# A nanobody against NusB, swap by swap

Our target is the transcription antitermination protein NusB from Spiroplasma: MEIKTTSNIARRKGLIKILYRFYILNCEDQRIKQELLDNFQLEFDEESIKVSLELFNKRLEYEDLASQLLSDNWTWNRIPNIFKAIIITGIFEIKDLEVPKTVVINEMVNLSRSYQPNLDSKFINAILDKID

Our binder starts as this nanobody: QVQLVESGGGLVQPGGSLRLSCAASGFTSKFYIMGWFRQDPGKEREFVAALIWSDGSTAYADSVKGRFTISRDNAKNTLYLQMNNPKPEDTAVYYCARGSGYSLSRDPDEYYYWGQGTQVTVSS

Co-folded model of the target and the binder:
């Protein structure tokens, strides 16, 4: 018997991609939510779609939280879109999926190096370490 | 504090039955999987069964299919393993585990929270 499984790494990349697309398009949440629902028949399981929709329900809350945690010299609007996607996915994993913070930080720093090797990953660590 | 507490282990005779329980407390997530693993001393933890909490979808190791049933009671926040027709090779410490995820996993590294374990011994 075959069982469909999705690794935590694959989930993270998927959520980051969806958020990155959202930020690049500068669109409304409903457009991305509809795209997720329209792709349901293409093999995505229902739980994966539900989790992704919940991420978008929490997005504004977690952007506000991340903005409050920035140093005085920075604003959310100045954060590169890929780092926005990584940070918001990281907050969601800590708060809504209850992944241990140390695991989330390690994985998101690794992903930031993979996506943007010329940018400093300390920023990711600093923000996520402050999440309760 | 988050906590998983197993109970219900003990001695059982072949052909009998035993039900393991795992009470979860302190968790707030809506999206998670729970599973049972077992371990002999000096060996790696072996997958037994898992379920997606929200919809009850399940997976089983081939060695326990048809004999063990994983289930949950949402009101009690409790996971169960019903062990019917146990065999001597089922003797092990059984661990309850909780992971975050969208789909079932047989990999213990995908589970971040573990109980203390409960001994099951199947006599000959």
């Amino acid at each position: 018997m075959e069982i469909k499984t999705t690794s935590n790494i694959a989930r993270r990349k998927g959520l980051i991609k969806i958020l990155y697309r959202f930020y690049i398009l500068n669109c409304e949440d409903q457009r991305i939510k509809q795209e997720l629902l329209d792709n349901f028949q293409l093999e995505f399981d229902e739980e994966s779609i539900k989790v992704s929709l919940e991420l978008f329900n929490k997005r504004l809350e977690y952007e506000d939280l991340a903005s409050q945690l920035l140093s005085d010299n920075w604003t959310w609007n100045r954060i590169p879109n890929i780092f926005k996607a990584i940070i918001i996915t990281g907050i969601f994993e800590i708060k809504d999926l209850e992944v241990p913070k140390t695991v989330v930080i390690n994985e998101m720093v690794n992903l930031s190096r993979s996506y943007q090797p010329n940018l400093d990953s300390k920023f990711i660590n600093a923000i996520l370490d402050k999440i309760d | 504090q988050v906590q998983l507490v197993e109970s219900g282990g003990g001695l059982v005779q072949p052909g009998g039955s035993l039900r393991l329980s795992c009470a979860a407390s302190g968790f707030t997530s809506k999206f998670y999987i729970m599973g049972w693993f077992r371990q002999d001393p000096g060996k790696e933890r072996e997958f037994v069964a898992a379920l997606i909490w929200s919809d009850g979808s399940t997976a089983y190791a081939d060695s326990v299919k048809g004999r063990f049933t994983i289930s949950r009671d949402n009101a009690k926040n409790t996971l169960y393993l019903q062990m019917n027709n146990p065999k001597p090779e089922d003797t092990a410490v059984y661990y309850c585990a909780r992971g975050s995820g969208y789909s079932l996993s047989r990999d213990p590294d995908e589970y971040y929270y573990w109980g203390q374990g409960t001994q099951v011994t199947v006599s000959s």

We number residues sequentially along each chain, not by an antibody scheme. The binder's CDR1 loop meets target V51, E54 and D96 to E98, while CDR2 reaches target E47. CDR3 stretches from the target's N-terminal segment, around N8, to its L97–V103 region. Every structure and outcome here is computed, and none is measured at the bench.

## S100→Y and E110→L

With S100→Y and E110→L in CDR3, we get a far weaker predicted binder than the parent sequence. S100 rests against target L97, and E110 hydrogen-bonds to target N8. Tyrosine adds bulk and leucine removes a polar group, but without a reliable pose we cannot separate their effects.

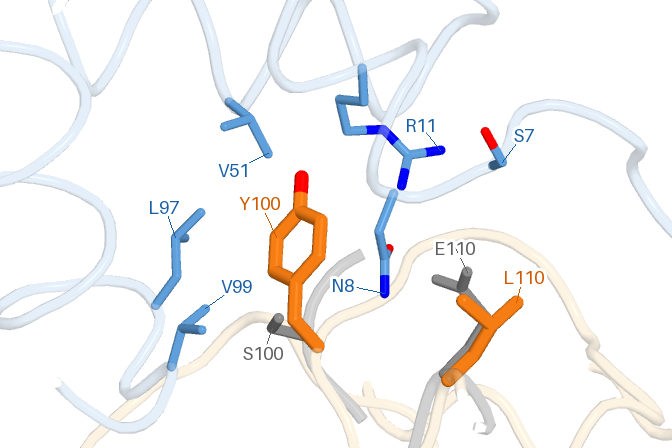
S100→Y and E110→L, with old side chains gray and new ones orange, beside target N8 and L97 in blue. Throughout, dashed lines are the polar contacts of just the one model drawn; the discussion ignores those that don't recur across predictions.

## F27→L and F31→Y

The CDR1 pair F27→L and F31→Y is predicted to reduce affinity. F27 lies against target E98, which leucine only grazes. Y31 keeps phenylalanine's contacts with target V51, E54 and L97, but binder K30 loses its salt bridge to E54. Either loss could matter.

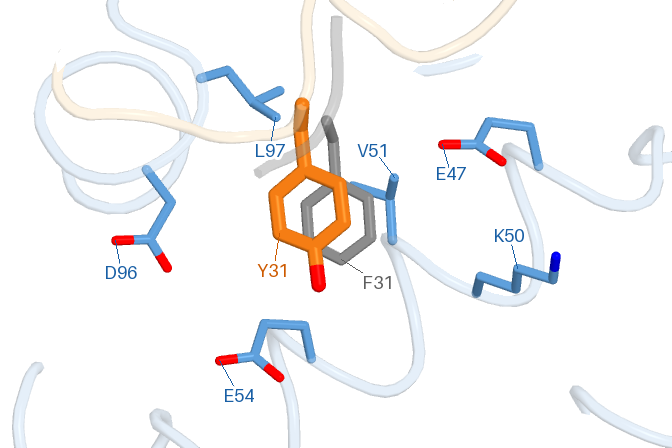
F31→Y among target V51, E54 and L97.

## F31→Y and G101→D

If we make F31→Y and G101→D, binding is expected to be severely compromised. G101, in CDR3, just brushes target R11. An aspartate might seem to suit that arginine, yet no dependable pose emerges. Perhaps the loop needs glycine's small size or flexibility.

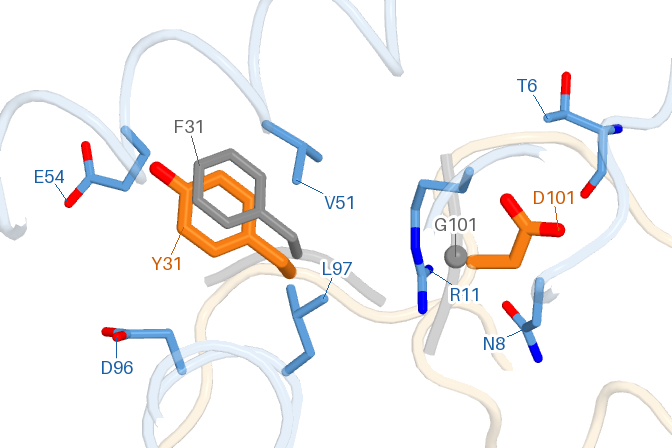
F31→Y and G101→D with target R11, V51 and E54.

## F27→V and K30→Q

In the modelled complex, the F27→V, K30→Q variant binds less favorably than the parent sequence. Valine scarcely reaches target E98, and neutral glutamine gives up lysine's salt bridge to target E54. These same two contacts fade in the F27→L, F31→Y variant.

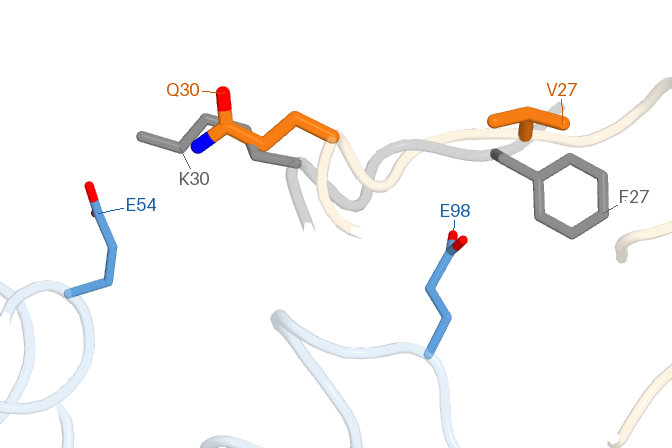
F27→V and K30→Q with target E98 and E54.

## T28→E and G101→E

Following T28→E and G101→E, the predicted complex is much less stable, with no settled pose. T28 hydrogen-bonds to target E98, where another acid could be repelled. We also replace the binder's G101 again, so either swap may be responsible.

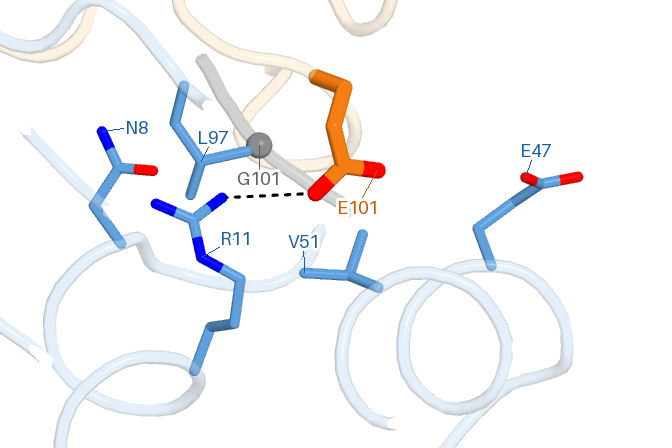
G101→E near target R11, E47 and L97.

## S100→R and Y102→L

The S100→R, Y102→L variant is a far weaker predicted binder, and its placement is uncertain. In the parent sequence, these CDR3 residues touch target L97 and V51 respectively. Arginine may be too large for serine's niche, as tyrosine may be.

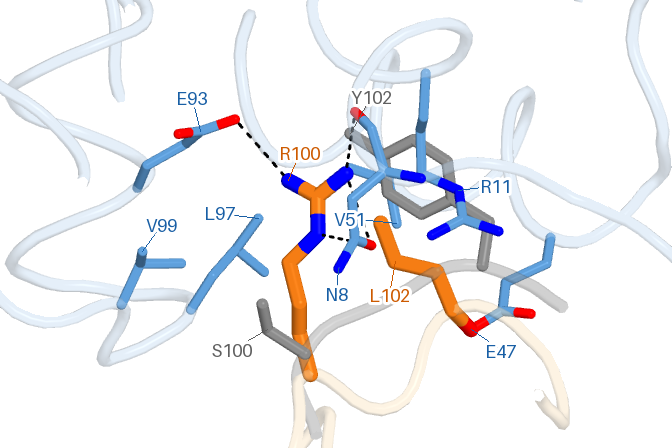
S100→R and Y102→L near target V51 and L97.

## I33→V and E110→Y

Together, I33→V and E110→Y are predicted to enhance affinity. Position 33, in CDR1, makes no lasting target contact either way. Y110 gives up glutamate's side-chain hydrogen bonding but holds target N8 through its backbone and extends its packing to target T6. Binder Y112 also settles against N8. Broader packing is a plausible reason, though neither swap is tested alone. This becomes the parent sequence.

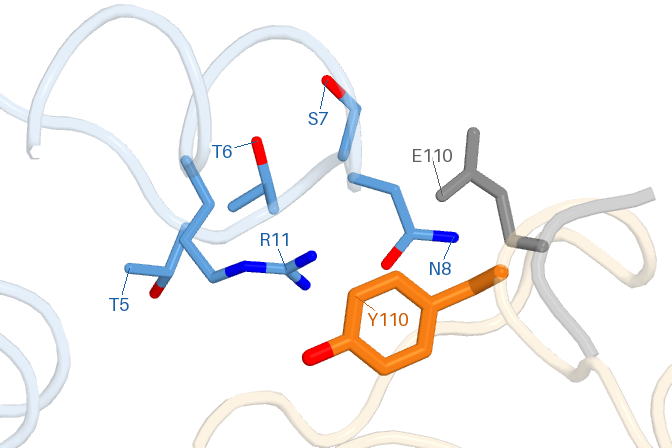
E110→Y along target T6, S7 and N8.

## Y110→N and Y112→D

If we make Y110→N and Y112→D, predicted binding is badly compromised, leaving no trustworthy pose. Y110 covers target T6 to N8, while Y112 covers the nonpolar target residues V99, P100 and V103. Short polar side chains probably cannot replace those rings.

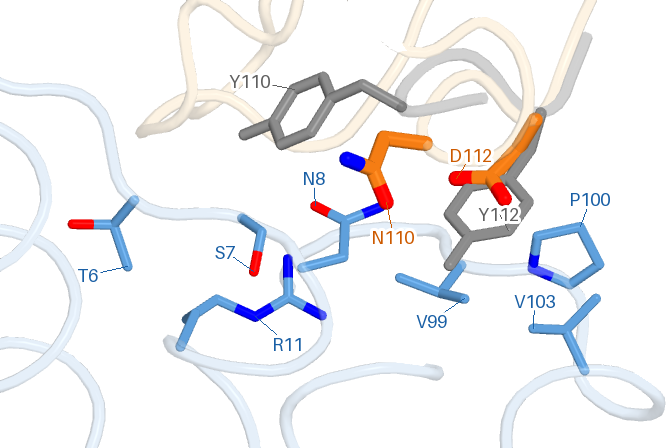
Y110→N and Y112→D with target N8, V99, P100 and V103.

## S29→R and Y110→Q

As modelled, the S29→R, Y110→Q variant binds far less favorably and finds no clear pose. S29, in CDR1, hydrogen-bonds to target E98. Arginine may crowd that spot despite its complementary charge, while glutamine removes the ring beside target N8.

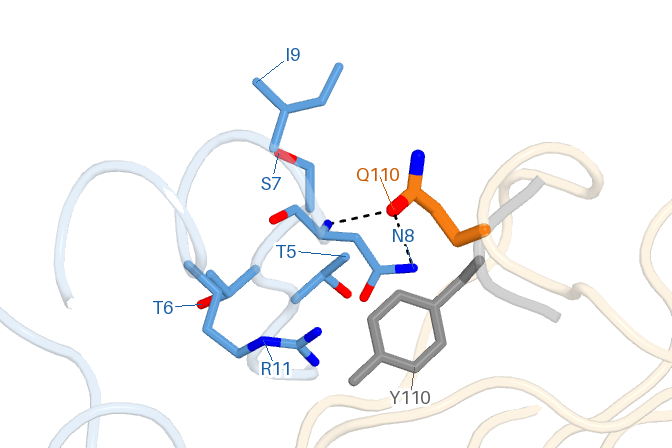
Y110→Q beside target T6, S7 and N8.

## R98→H and Y112→M

Following R98→H and Y112→M in CDR3, the computed complex is far less stable. The salt bridge from binder R98 to target E98 disappears, and the nanobody docks differently: H98 meets target Y20, and M112 lies against target K17, Y20, I82 and Y115. The original pair may help fix the orientation.

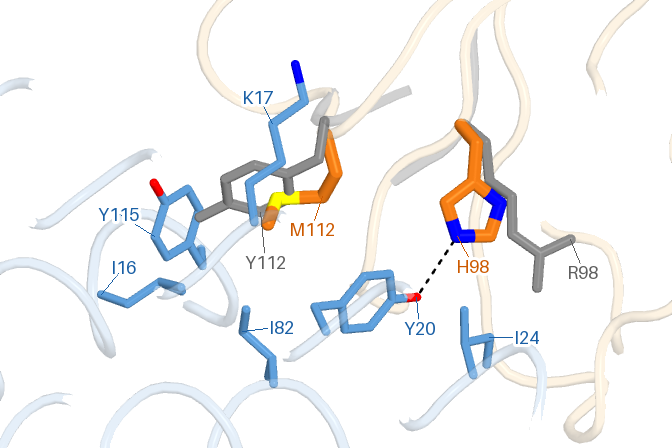
R98→H and Y112→M near target K17, Y20 and I82, with the old binder laid onto the new pose.

## Y110→W and Y113→D

With Y110→W and Y113→D, we have a much weaker predicted binder and no reliable pose. Tryptophan keeps position 110 aromatic. Aspartate, however, replaces a CDR3 tyrosine that leans on target P100 and hydrogen-bonds to the backbone of target E98, and it probably suits neither job.

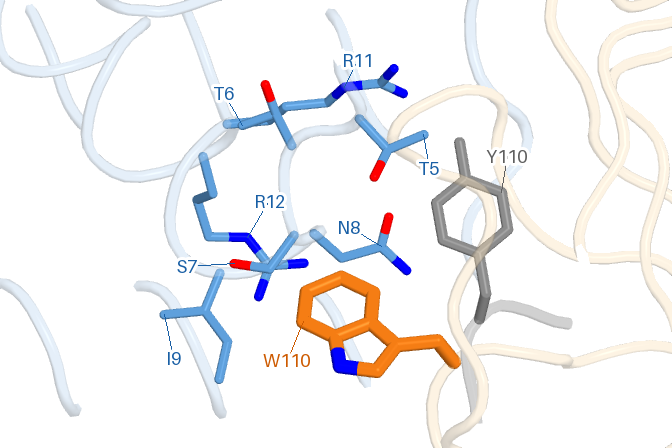
Y110→W near target T6, S7 and N8.

## F31→H and S103→E

The F31→H, S103→E pair is predicted to reduce affinity sharply. In the current parent sequence, F31 only skims target E54 and D96, and S103, in CDR3, skims target T5, T6 and E47. Glutamate might repel E47, but such light contacts and an unresolved pose explain little.

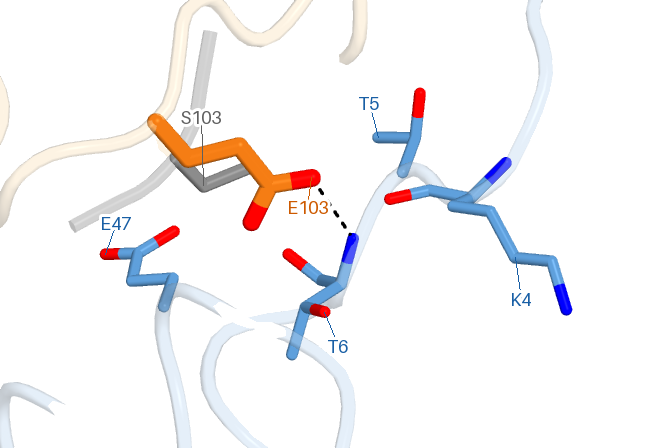
S103→E near target T5, T6 and E47.

## F31→Y and D55→R

If we make F31→Y and D55→R, binding is expected to improve. Where phenylalanine makes only glancing contact, Y31 nestles against target V51, E54, D96 and L97 and hydrogen-bonds to E54. In CDR2, D55→R trades a salt bridge with target K50 for one with target E47, although K50's like charge stays close. F31→Y also appears in two losing variants, so its value may depend on its company. We carry both swaps forward.

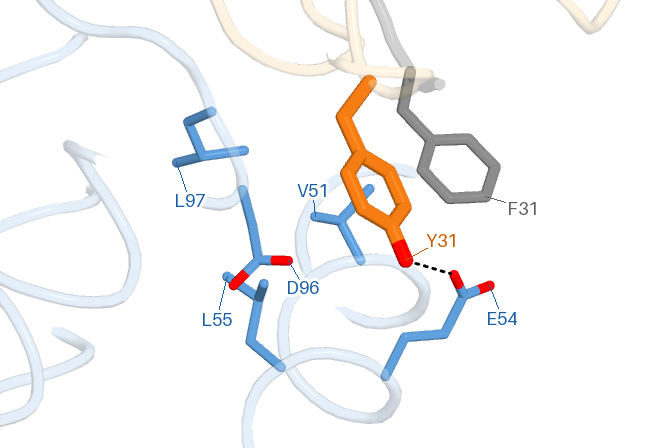
F31→Y among target V51, E54, D96 and L97.

## T28→Q and Y102→M

In the modelled complex, the T28→Q, Y102→M variant binds far more favorably. Q28 keeps only the backbone hydrogen bond to target E98, and M102 stays on target V51 while leaving E47. The gains lie elsewhere: binder S100 hydrogen-bonds to the backbone of target E98 and touches target V99, and the backbone of binder D109 bonds to target N8. Perhaps flexible methionine lets CDR3 settle, though we cannot divide the credit. Both swaps join the parent sequence.

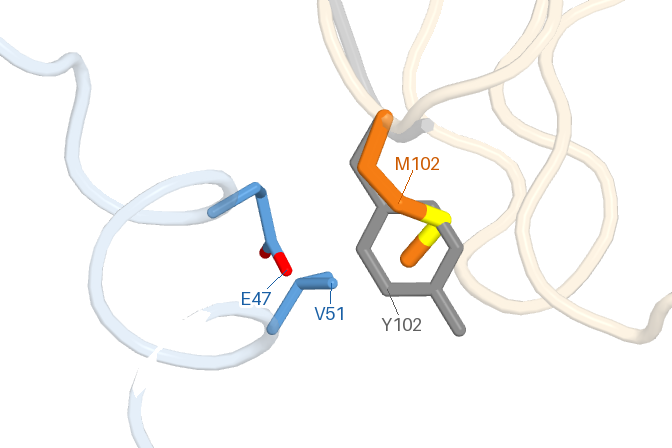
Y102→M beside target E47 and V51.

## Y112→H and Y113→M

Following Y112→H and Y113→M, the predicted complex is much less stable, and its pose is uncertain. Y112 now hydrogen-bonds to target N8 and R12, and Y113 to the backbone of target E98, while both rest on target P100. Neither replacement offers tyrosine's combination of broad ring and hydroxyl.

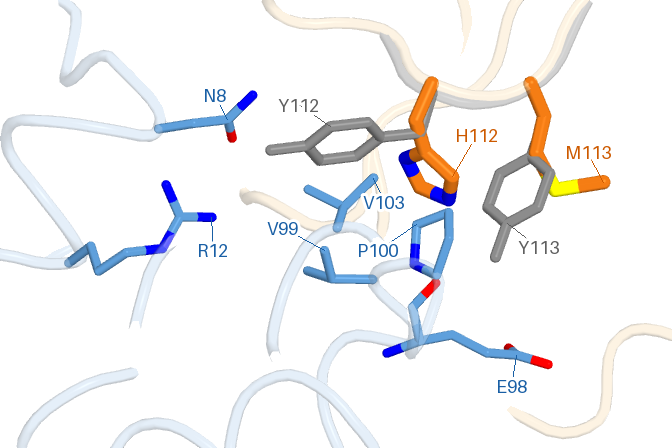
Y112→H and Y113→M, laid onto the earlier design's pose, near target N8, R12, E98 and P100.

## S103→L and R106→Y

The CDR3 variant S103→L, R106→Y is a far weaker predicted binder. S103 by now hydrogen-bonds to target D45, S48 and the T6 backbone, whereas leucine merely leans on T6. Y106 reaches target I3 and T5, where arginine has no lasting contact, but binder Y31 loses some packing. The new contacts apparently cannot repay the losses.

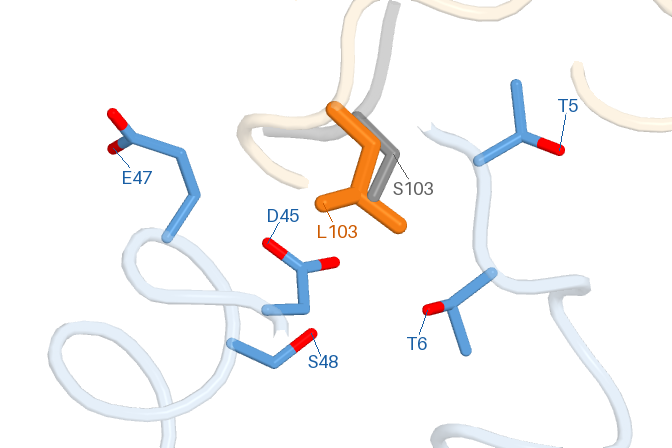
S103→L among target T6, D45 and S48.

## S29→Y and Y112→L

Together, S29→Y and Y112→L are predicted to reduce affinity greatly, and no convincing pose remains. S29 tucks against target D96 to E98, where tyrosine may not fit. Leucine at 112 is hydrophobic, but its side chain cannot hydrogen-bond to target N8 or R12.

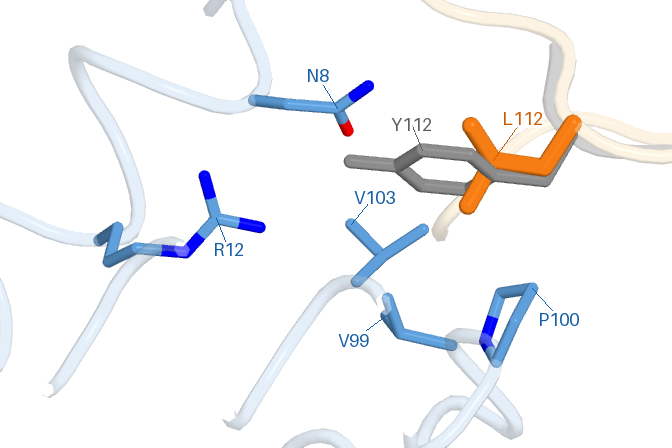
Y112→L, laid onto the earlier design's pose, near target N8, R12 and V103.

## S100→N and Y112→D

If we make S100→N and Y112→D, binding is expected to suffer severely, with no well-defined pose. S100 hydrogen-bonds to target R11 and to the target backbone at L97 and E98, a fit that even asparagine could disturb. Aspartate at 112 again offers a charge to a largely nonpolar patch.

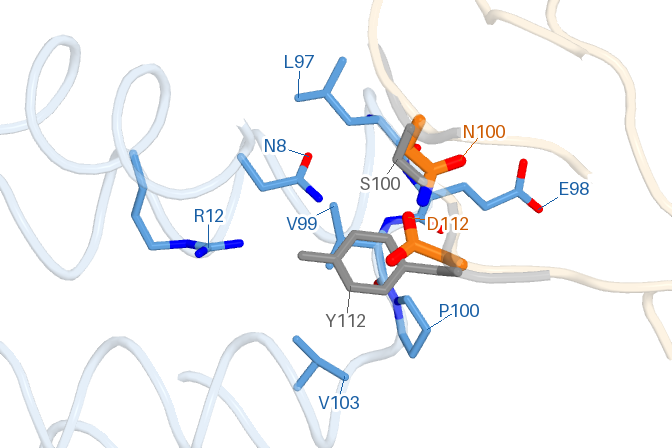
S100→N and Y112→D, laid onto the earlier design's pose, near target L97, E98, V99 and P100.

## What this target wants

The best design, predicted to bind far better than the start, carries T28→Q, F31→Y, I33→V, D55→R, Y102→M and E110→Y: QVQLVESGGGLVQPGGSLRLSCAASGFQSKYYVMGWFRQDPGKEREFVAALIWSRGSTAYADSVKGRFTISRDNAKNTLYLQMNNPKPEDTAVYYCARGSGMSLSRDPDYYYYWGQGTQVTVSS

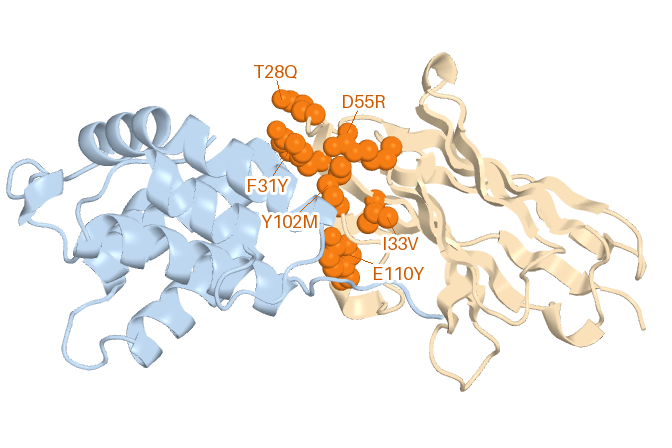
The whole final complex, with the target pale blue, the binder pale orange and side chains that differ from the start as orange spheres.

Because our swaps come in pairs, the lessons for single positions are inferences. In the binder's CDR3, the predictions favor tyrosines at 110, 112 and 113, covering the target around N8 and P100. They favor small serines at 100 and 103 for close hydrogen bonds, glycine at 101, methionine at 102 against target V51, and arginine at 98 opposite target E98.

In CDR1, they favor phenylalanine at 27, a backbone hydrogen bond from glutamine at 28 and a compact serine at 29, all around target E98. Tyrosine at 31, facing target E54, does well alongside a CDR2 arginine at 55, facing target E47.

The predictions argue against bulk at binder positions 29 and 100, acids at 101, 103, 112 and 113, and smaller side chains at 27. Above all, they favor keeping binder Y112, since every variant that replaces it is predicted to bind far more weakly.